Designing a minibinder against the iron-binding protein IscA

The starting design was a helical minibinder of 85 residues, which rested its second and third helices against IscA, an iron-binding protein from Pseudomonadota.

Target sequence: MGSITITESAAKHVAAQLAGRGKGLGIRLGVTTSGCSGMAYVLEFVDEPAPEDEVFENHGVKVFIDPKSLVYLDGTELDFVREGLNEGLQFRNPNVSAECGCGESFTV

Starting binder sequence: SEVRLLTEGFLKFLKGLHKGFRFSRLQYRFARYAIKNDKKFRRLFRNFMKDSSEKNSLRMYDYAKKNEKKFDKYAKEFLKEERRR

Predicted starting complex, target first:
Amino acid sequence: MGSITITESAAKHVAAQLAGRGKGLGIRLGVTTSGCSGMAYVLEFVDEPAPEDEVFENHGVKVFIDPKSLVYLDGTELDFVREGLNEGLQFRNPNVSAECGCGESFTV
Amino acid sequence: SEVRLLTEGFLKFLKGLHKGFRFSRLQYRFARYAIKNDKKFRRLFRNFMKDSSEKNSLRMYDYAKKNEKKFDKYAKEFLKEERRR
């Protein structure tokens, strides 16, 4: 059964962001429509949980998911990558058939 | 049968999805299977993601209900794949 995971490096990055804010339960991962046929990832901080959200916890960080978004996101790993000049959160989504060059939009 | 239980559960899933209820992970995985294998269902689900109204939830339900034989076939194929995991 697939699930949402976050790597240790991504968890440390998120925890630092939450600490800088001084509040927050974790992050919320979702998808929205993008363009004519694509989807885009949505990432936001969670201060109060929605009662219907699915919750996944790795490395002490909670990732909240809107259930309908799980159709697109099940099995996704969130990583924080520091390679060369590029640094940031990366979505590794096994459900994707194509991604844009930036990796923030995809189709299934 | 297991196929019929999945299809009937899926119809309930589509009918209730706008309400924000949690459903089993099997239903989300079957929805994904349907999205990958049915162009019209893919479009209907994407429309629901854009506007998660009762109307769009029922459009998915109506399509699947009218095409129930096809969705039984999807369910049969999906369950074979799930068994290999």
């Amino acid at each position: 059964m697939g699930s949402i995971t976050i790597t240790e490096s991504a968890a440390k990055h998120v925890a630092a962001q939450l600490a800088g804010r001084g509040k927050g339960l974790g992050i919320r991962l979702g998808v929205t429509t993008s363009g004519c046929s694509g989807m885009a990832y949505v990432l936001e901080f969670v201060d109060e949980p929605a009662p219907e959200d699915e919750v996944f916890e790795n490395h002490g960080v909670k990732v909240f998911i809107d259930p309908k978004s799980l159709v697109y996101l099940d099995g996704t790993e969130l990583d924080f990558v520091r390679e060369g000049l590029n640094e940031g959160l990366q979505f590794r989504n096994p459900n994707v058939s194509a991604e844009c060059g930036c990796g923030e939009s995809f189709t299934v | 049968s297991e196929v019929r239980l999945l299809t009937e559960g899926f119809l309930k899933f589509l009918k209730g999805l706008h309400k924000g209820f949690r459903f089993s992970r099997l239903q989300y995985r079957f929805a994904r299977y349907a999205i990958k294998n049915d162009k019209k269902f893919r479009r209907l689900f994407r429309n629901f993601m854009k506007d998660s109204s009762e109307k769009n939830s029922l459009r998915m339900y109506d399509y699947a209900k009218k095409n129930e034989k096809k969705f039984d076939k999807y369910a049969k194929e999906f369950l074979k794949e799930e068994r290999r995991r």

The binder's Tyr28, Ala31, Phe45, Phe48 and Met49 gathered around the target helix running from Pro67 to Tyr72. Nearby, binder Arg25 and Arg32 formed salt bridges with target Glu54 and Asp74, respectively. All structures and outcomes here were computed, and only experiments could confirm them. Each candidate applied binder edits to the working design, the best ranked up to that point.

1. The combination A31L, R32K and I35V ranked far worse than the starting design. On helix 2, binder Ala31 had contacted target Val71, Arg32 had engaged target Asp74 and Asn95, and Ile35 had only grazed the surface. No reliable placement emerged. Leucine may have crowded a tight site, but the edits' effects could not be separated.

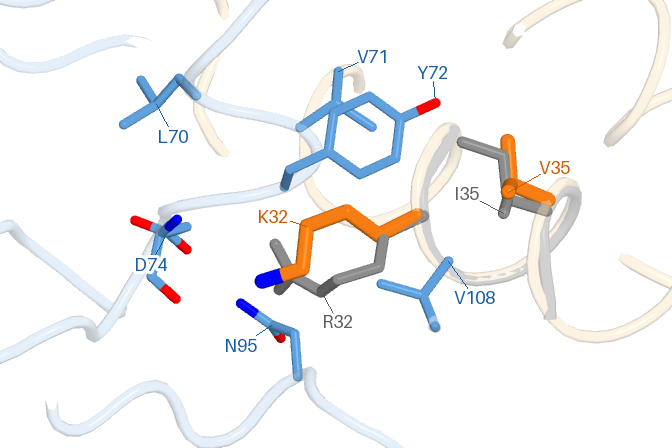
R32K and I35V overlaid on the earlier pose near target Val71, Tyr72 and Asp74, with old side chains gray, new ones orange and target residues blue. These views use one predicted model apiece and draw its polar contacts as dashes; the text follows the consensus of the predictions, so the two can differ.

2. The calculation strongly disfavored R32E, K36Y and S52A together, leaving the binding geometry uncertain. Binder Lys36 had brushed target Asn95, and Ser52 had touched target Lys68. Glutamate at binder position 32 would exchange a salt bridge with target Asp74 for likely repulsion, one possible contributor.

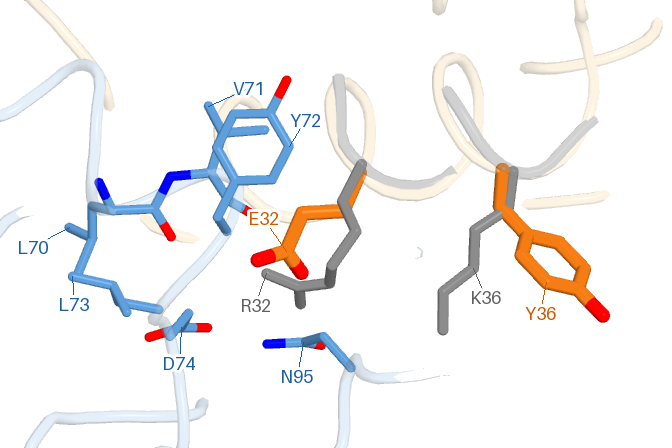
R32E and K36Y overlaid on the earlier pose near target Asp74 and Asn95.

3. R22W alone ranked far worse. From a binder loop, Arg22 had hydrogen-bonded to the backbone of target Asp53 and lain against Glu54. The variant could not be placed reliably, suggesting that a bulky, neutral ring suited this acidic patch poorly.

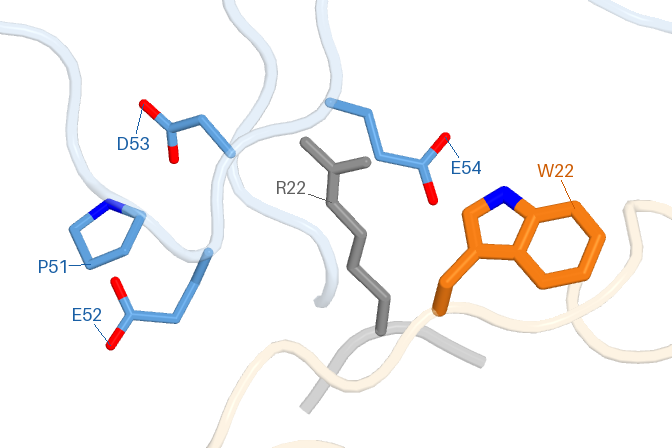
R22W beside target Pro51, Glu52, Asp53 and Glu54.

4. R32I ranked far better and became the working design. Binder position 32 gave up its salt bridge to target Asp74 and hydrogen bond to Asn95, and instead nestled among Val71, Tyr72, Asn95 and Val108. This largely nonpolar patch probably preferred a hydrophobic partner. Binder Arg25 switched its salt bridge from target Glu54 to Asp74 and left Phe56, while binder Lys36 gained contact with target Asn95.

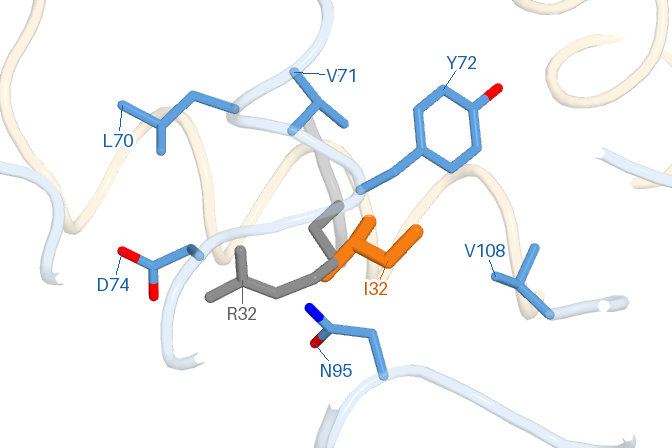
R32I with target Val71, Tyr72, Asp74, Asn95 and Val108.

5. F48L was disfavored against the new working design. Both side chains reached from binder helix 3 to target Lys68, though the ring may have covered the lysine's hydrocarbon stem better. Contacts elsewhere were both gained and lost, leaving the cause unclear.

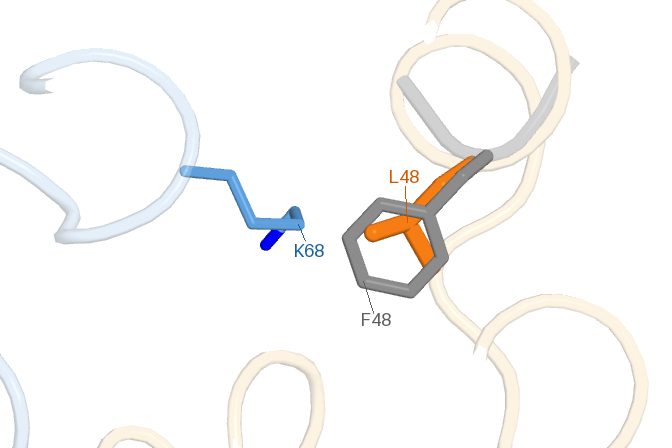
F48L next to target Lys68.

6. With K36Y, the ranking was far worse. Lys36 on binder helix 2 had hydrogen-bonded to the backbone of target Asn95 and touched Val108. Tyrosine yielded no dependable complex, perhaps because a rigid ring could not follow the lysine's flexible reach.

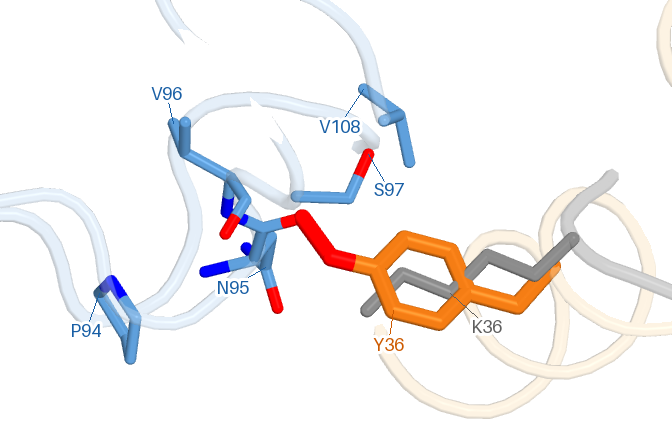
K36Y near target Asn95, Val96 and Val108.

7. R25F, F45Y and S52E together ranked far worse. Binder Arg25 had paired with target Asp74, Phe45 had covered target Val71 and Tyr72, and Ser52 had met target Lys68. The binder now sat elsewhere, with its Phe25 against a hydrophobic target patch including Tyr41, Leu43 and Phe91, and its Glu52 paired with target Arg21 and Lys23. The move could not be assigned to any one edit.

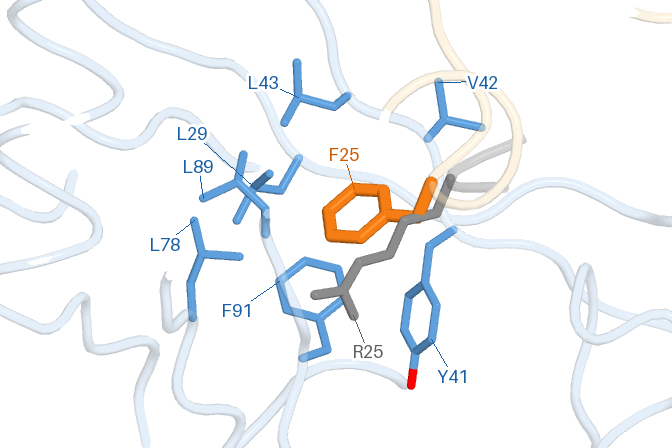
R25F near target Tyr41, Leu43 and Phe91, with the old binder overlaid on the variant's pose.

8. Y28Q, A31D and I32M were strongly disfavored as a set, and no trustworthy arrangement was found. All three original helix 2 residues had touched target Val71. Putting polar glutamine and charged aspartate against that nonpolar side chain was plausibly costly, although neither was tested alone.

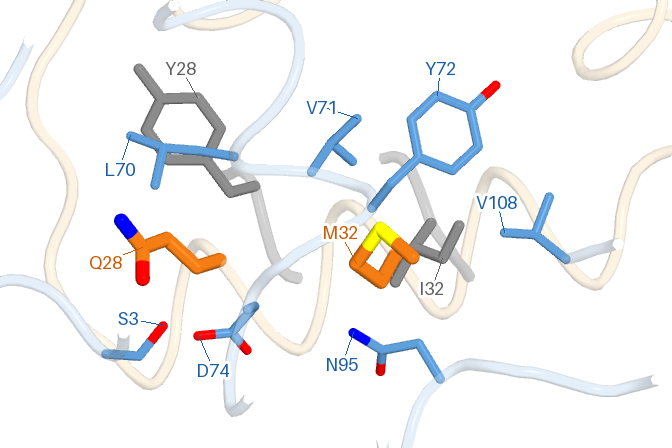
Y28Q and I32M near target Leu70, Val71 and Tyr72.

9. I32Y ranked about the same, so isoleucine stayed. Tyrosine kept the same target neighbors and added a hydrogen bond to the backbone of Asn95, while binder Lys36 lost its packing there. The site apparently accepted an aromatic ring too, but the extra bond brought no net advantage.

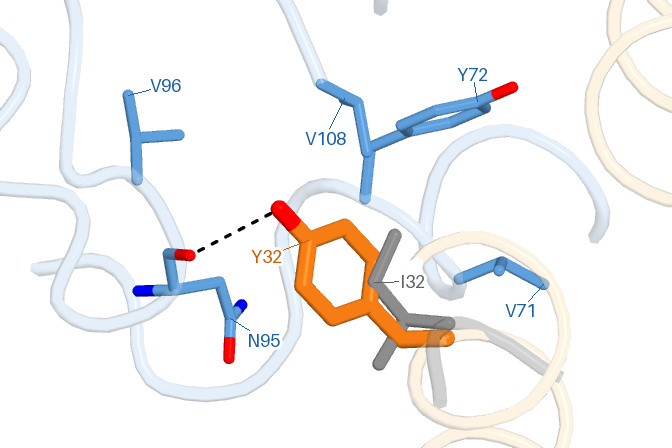
I32Y among target Val71, Tyr72, Asn95 and Val108.

10. The candidate carrying L17F, R22S and K50R ranked worse. Binder position 17 still met target Lys68, and position 50 still only skimmed target Thr33. The clearest change was at binder position 22, where short, neutral serine lost arginine's salt bridge to target Glu54 and contact with Met1, a likely but unisolated cause.

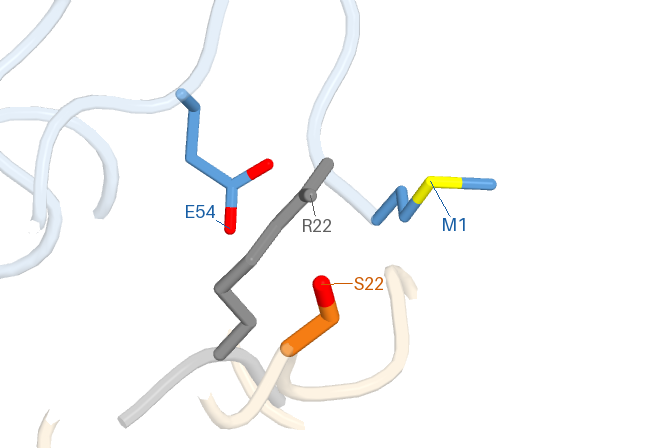
R22S near target Met1 and Glu54.

11. H18N, R46L and S52D were strongly favored by the calculation and joined R32I in the working design. Binder His18 had lacked a lasting contact, whereas Asn18 reached from its loop to hydrogen-bond with target Asp66 and the Lys68 backbone, also touching Pro67. Binder Asp52 added a salt bridge to target Lys68. On helix 3, Leu46 retained contact with target Met39 but gave up arginine's backbone hydrogen bonds to Gly35, Cys36 and Gly38. Binder Arg42 also gained a bond to target Val108. The new polar pairings may have outweighed the losses, but the credit belonged to the set.

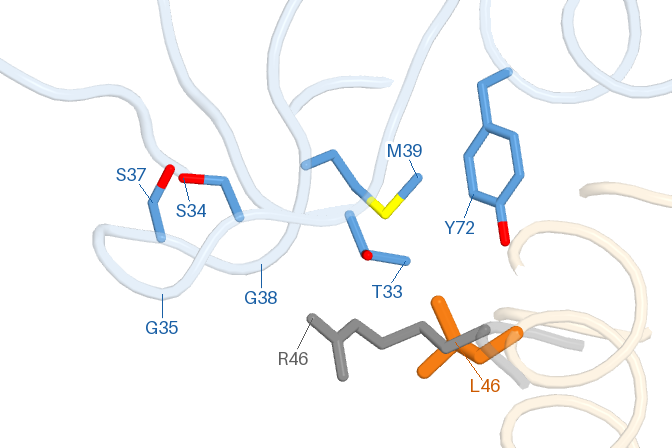
R46L near target Thr33, Gly35, Gly38 and Met39.

12. Against this working design, R42L ranked far worse. Arg42 on binder helix 3 had rested on Val108, the target's last residue, and hydrogen-bonded to its backbone. Leucine merely grazed target Tyr72, presumably lacking both the length and the donor groups for that role.

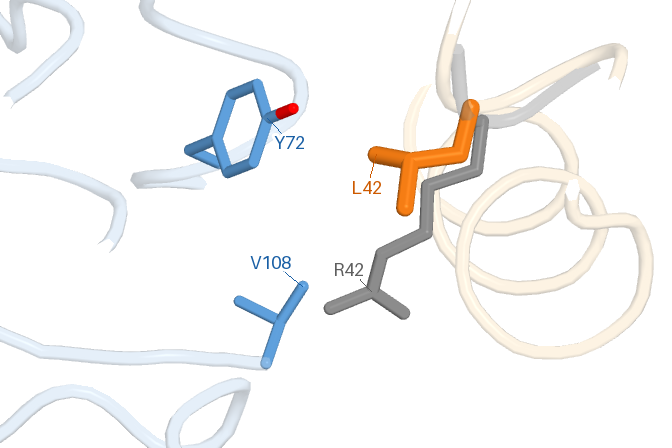
R42L with target Tyr72 and Val108.

13. R22W, tried on the updated background, was again strongly disfavored. Binder Arg22 had by now been bonding to the backbones of target Pro51, Glu52 and Asp53 while pairing with Glu54. Tryptophan gave no credible placement, consistent with a need for arginine's charge and spread of hydrogen-bond donors.

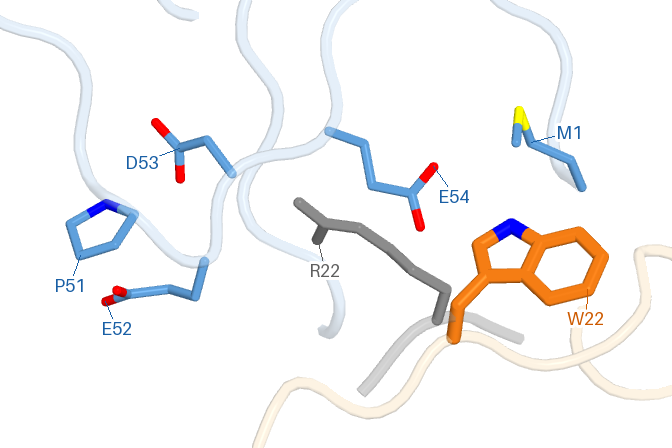
R22W with target Met1 and Pro51 through Glu54.

14. L17E ranked far worse. The binder's loop leucine had lain against target Pro67 and Lys68, and its replacement left the complex unresolved. Despite the nearby positive charge, this position seemed to need nonpolar contact with the proline ring and lysine stem.

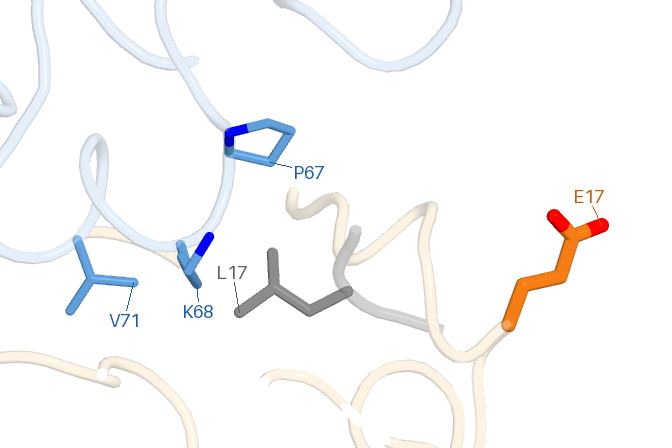
L17E overlaid on the earlier pose near target Pro67, Lys68 and Val71.

15. The calculation heavily disfavored R25L. Arg25 on binder helix 2 had touched target Met1 and Ser3 and formed a salt bridge with Asp74. Leucine could not supply that pairing, which may explain why no convincing binding mode appeared.

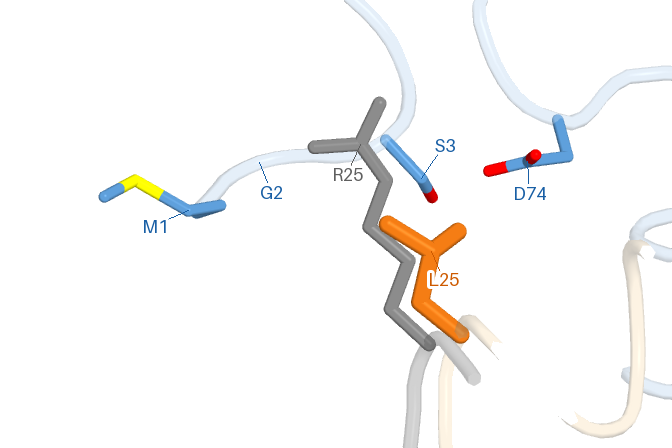
R25L near target Met1, Ser3 and Asp74.

16. Together, L17V, R42K and D52E ranked far worse. Binder Val17 kept target Pro67 but lost Lys68, and binder Lys42 kept the backbone bond to target Val108 without the packing. Binder Glu52 still paired with target Lys68 but approached the like-charged Asp66. Each edit preserved chemical class, so side-chain length and shape probably mattered.

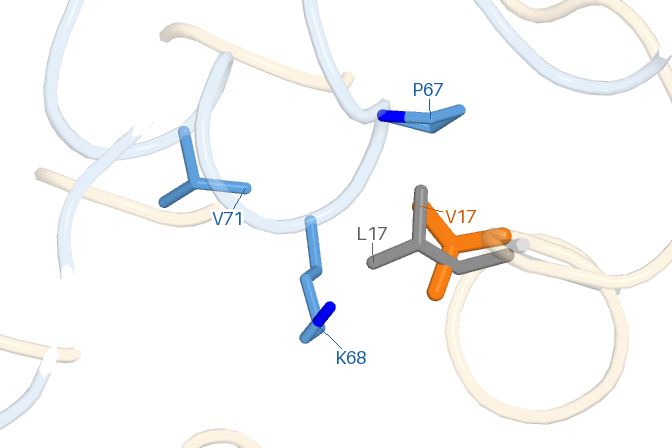
L17V beside target Pro67, Lys68 and Val71.

17. A31Y was strongly disfavored. The methyl group of binder Ala31 had sat directly against target Val71, and the tyrosine variant had no well-defined placement. There was probably too little room for a ring, a reading that also fit the earlier candidate containing A31L.

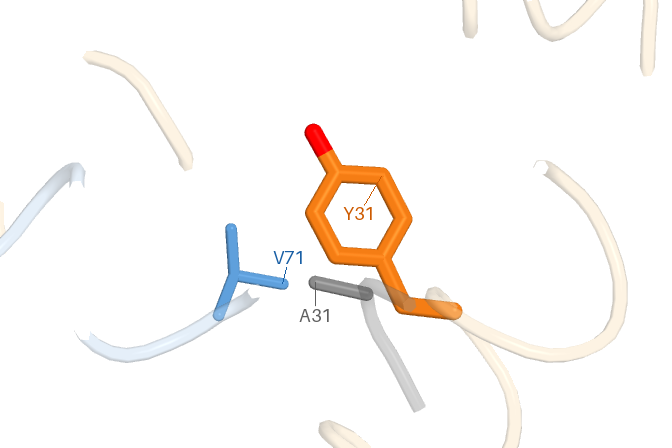
A31Y facing target Val71.

18. Q27F, Y33F and D52S in combination ranked far worse. Binder positions 27 and 33 made no persistent target contact before or after. Serine at binder position 52 lost the salt bridge to target Lys68, and binder Asn18 lost its bonds to target Asp66 and Lys68 and its contact with Pro67. These polar contacts may have supported each other, though indirect effects of the phenylalanines remained possible.

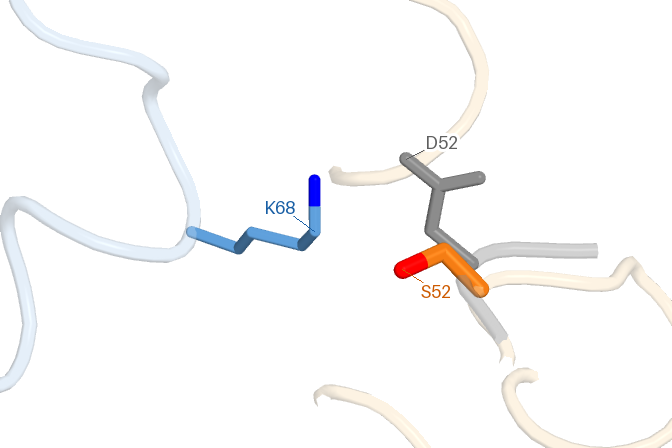
D52S next to target Lys68.

The best design overall was candidate 11, which carried H18N, R32I, R46L and S52D. It ranked far better than the start, and its interface was predicted with confidence.

Final binder sequence: SEVRLLTEGFLKFLKGLNKGFRFSRLQYRFAIYAIKNDKKFRRLFLNFMKDDSEKNSLRMYDYAKKNEKKFDKYAKEFLKEERRR

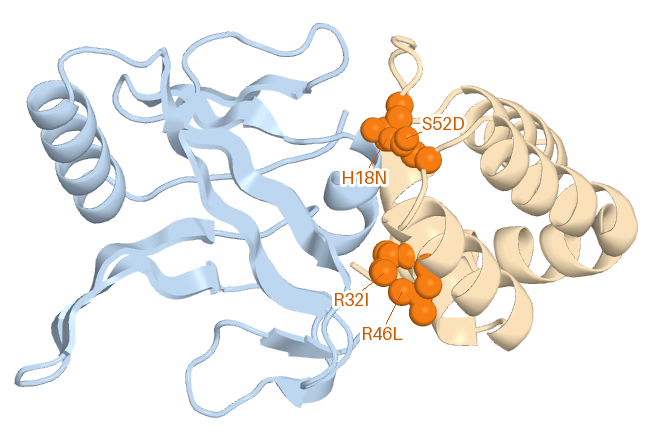
The final complex, with the target pale blue, the binder pale orange and side chains that differ from the start as orange spheres.

The predictions favored a binder that wrapped the target helix from Pro67 to Tyr72 in largely nonpolar side chains. On the binder, that meant leucine at 17, small alanine at 31, isoleucine or tyrosine at 32 and phenylalanine over leucine at 48. Binder Tyr28, Phe45 and Met49 completed this surface, although their individual contributions were not isolated.

Around that center, the predictions favored long, positive binder side chains: Arg22 at the acidic target stretch ending in Glu54, Arg25 at target Asp74, and Lys36 and Arg42 at the backbones of target Asn95 and Val108. Binder Asn18 and Asp52, both engaging target Lys68, were favored as a group with Leu46. By the same calculations, the changes to avoid were bulk at binder position 31, negative charge at 17, and hydrophobic or aromatic replacements at 22, 25, 36 and 42.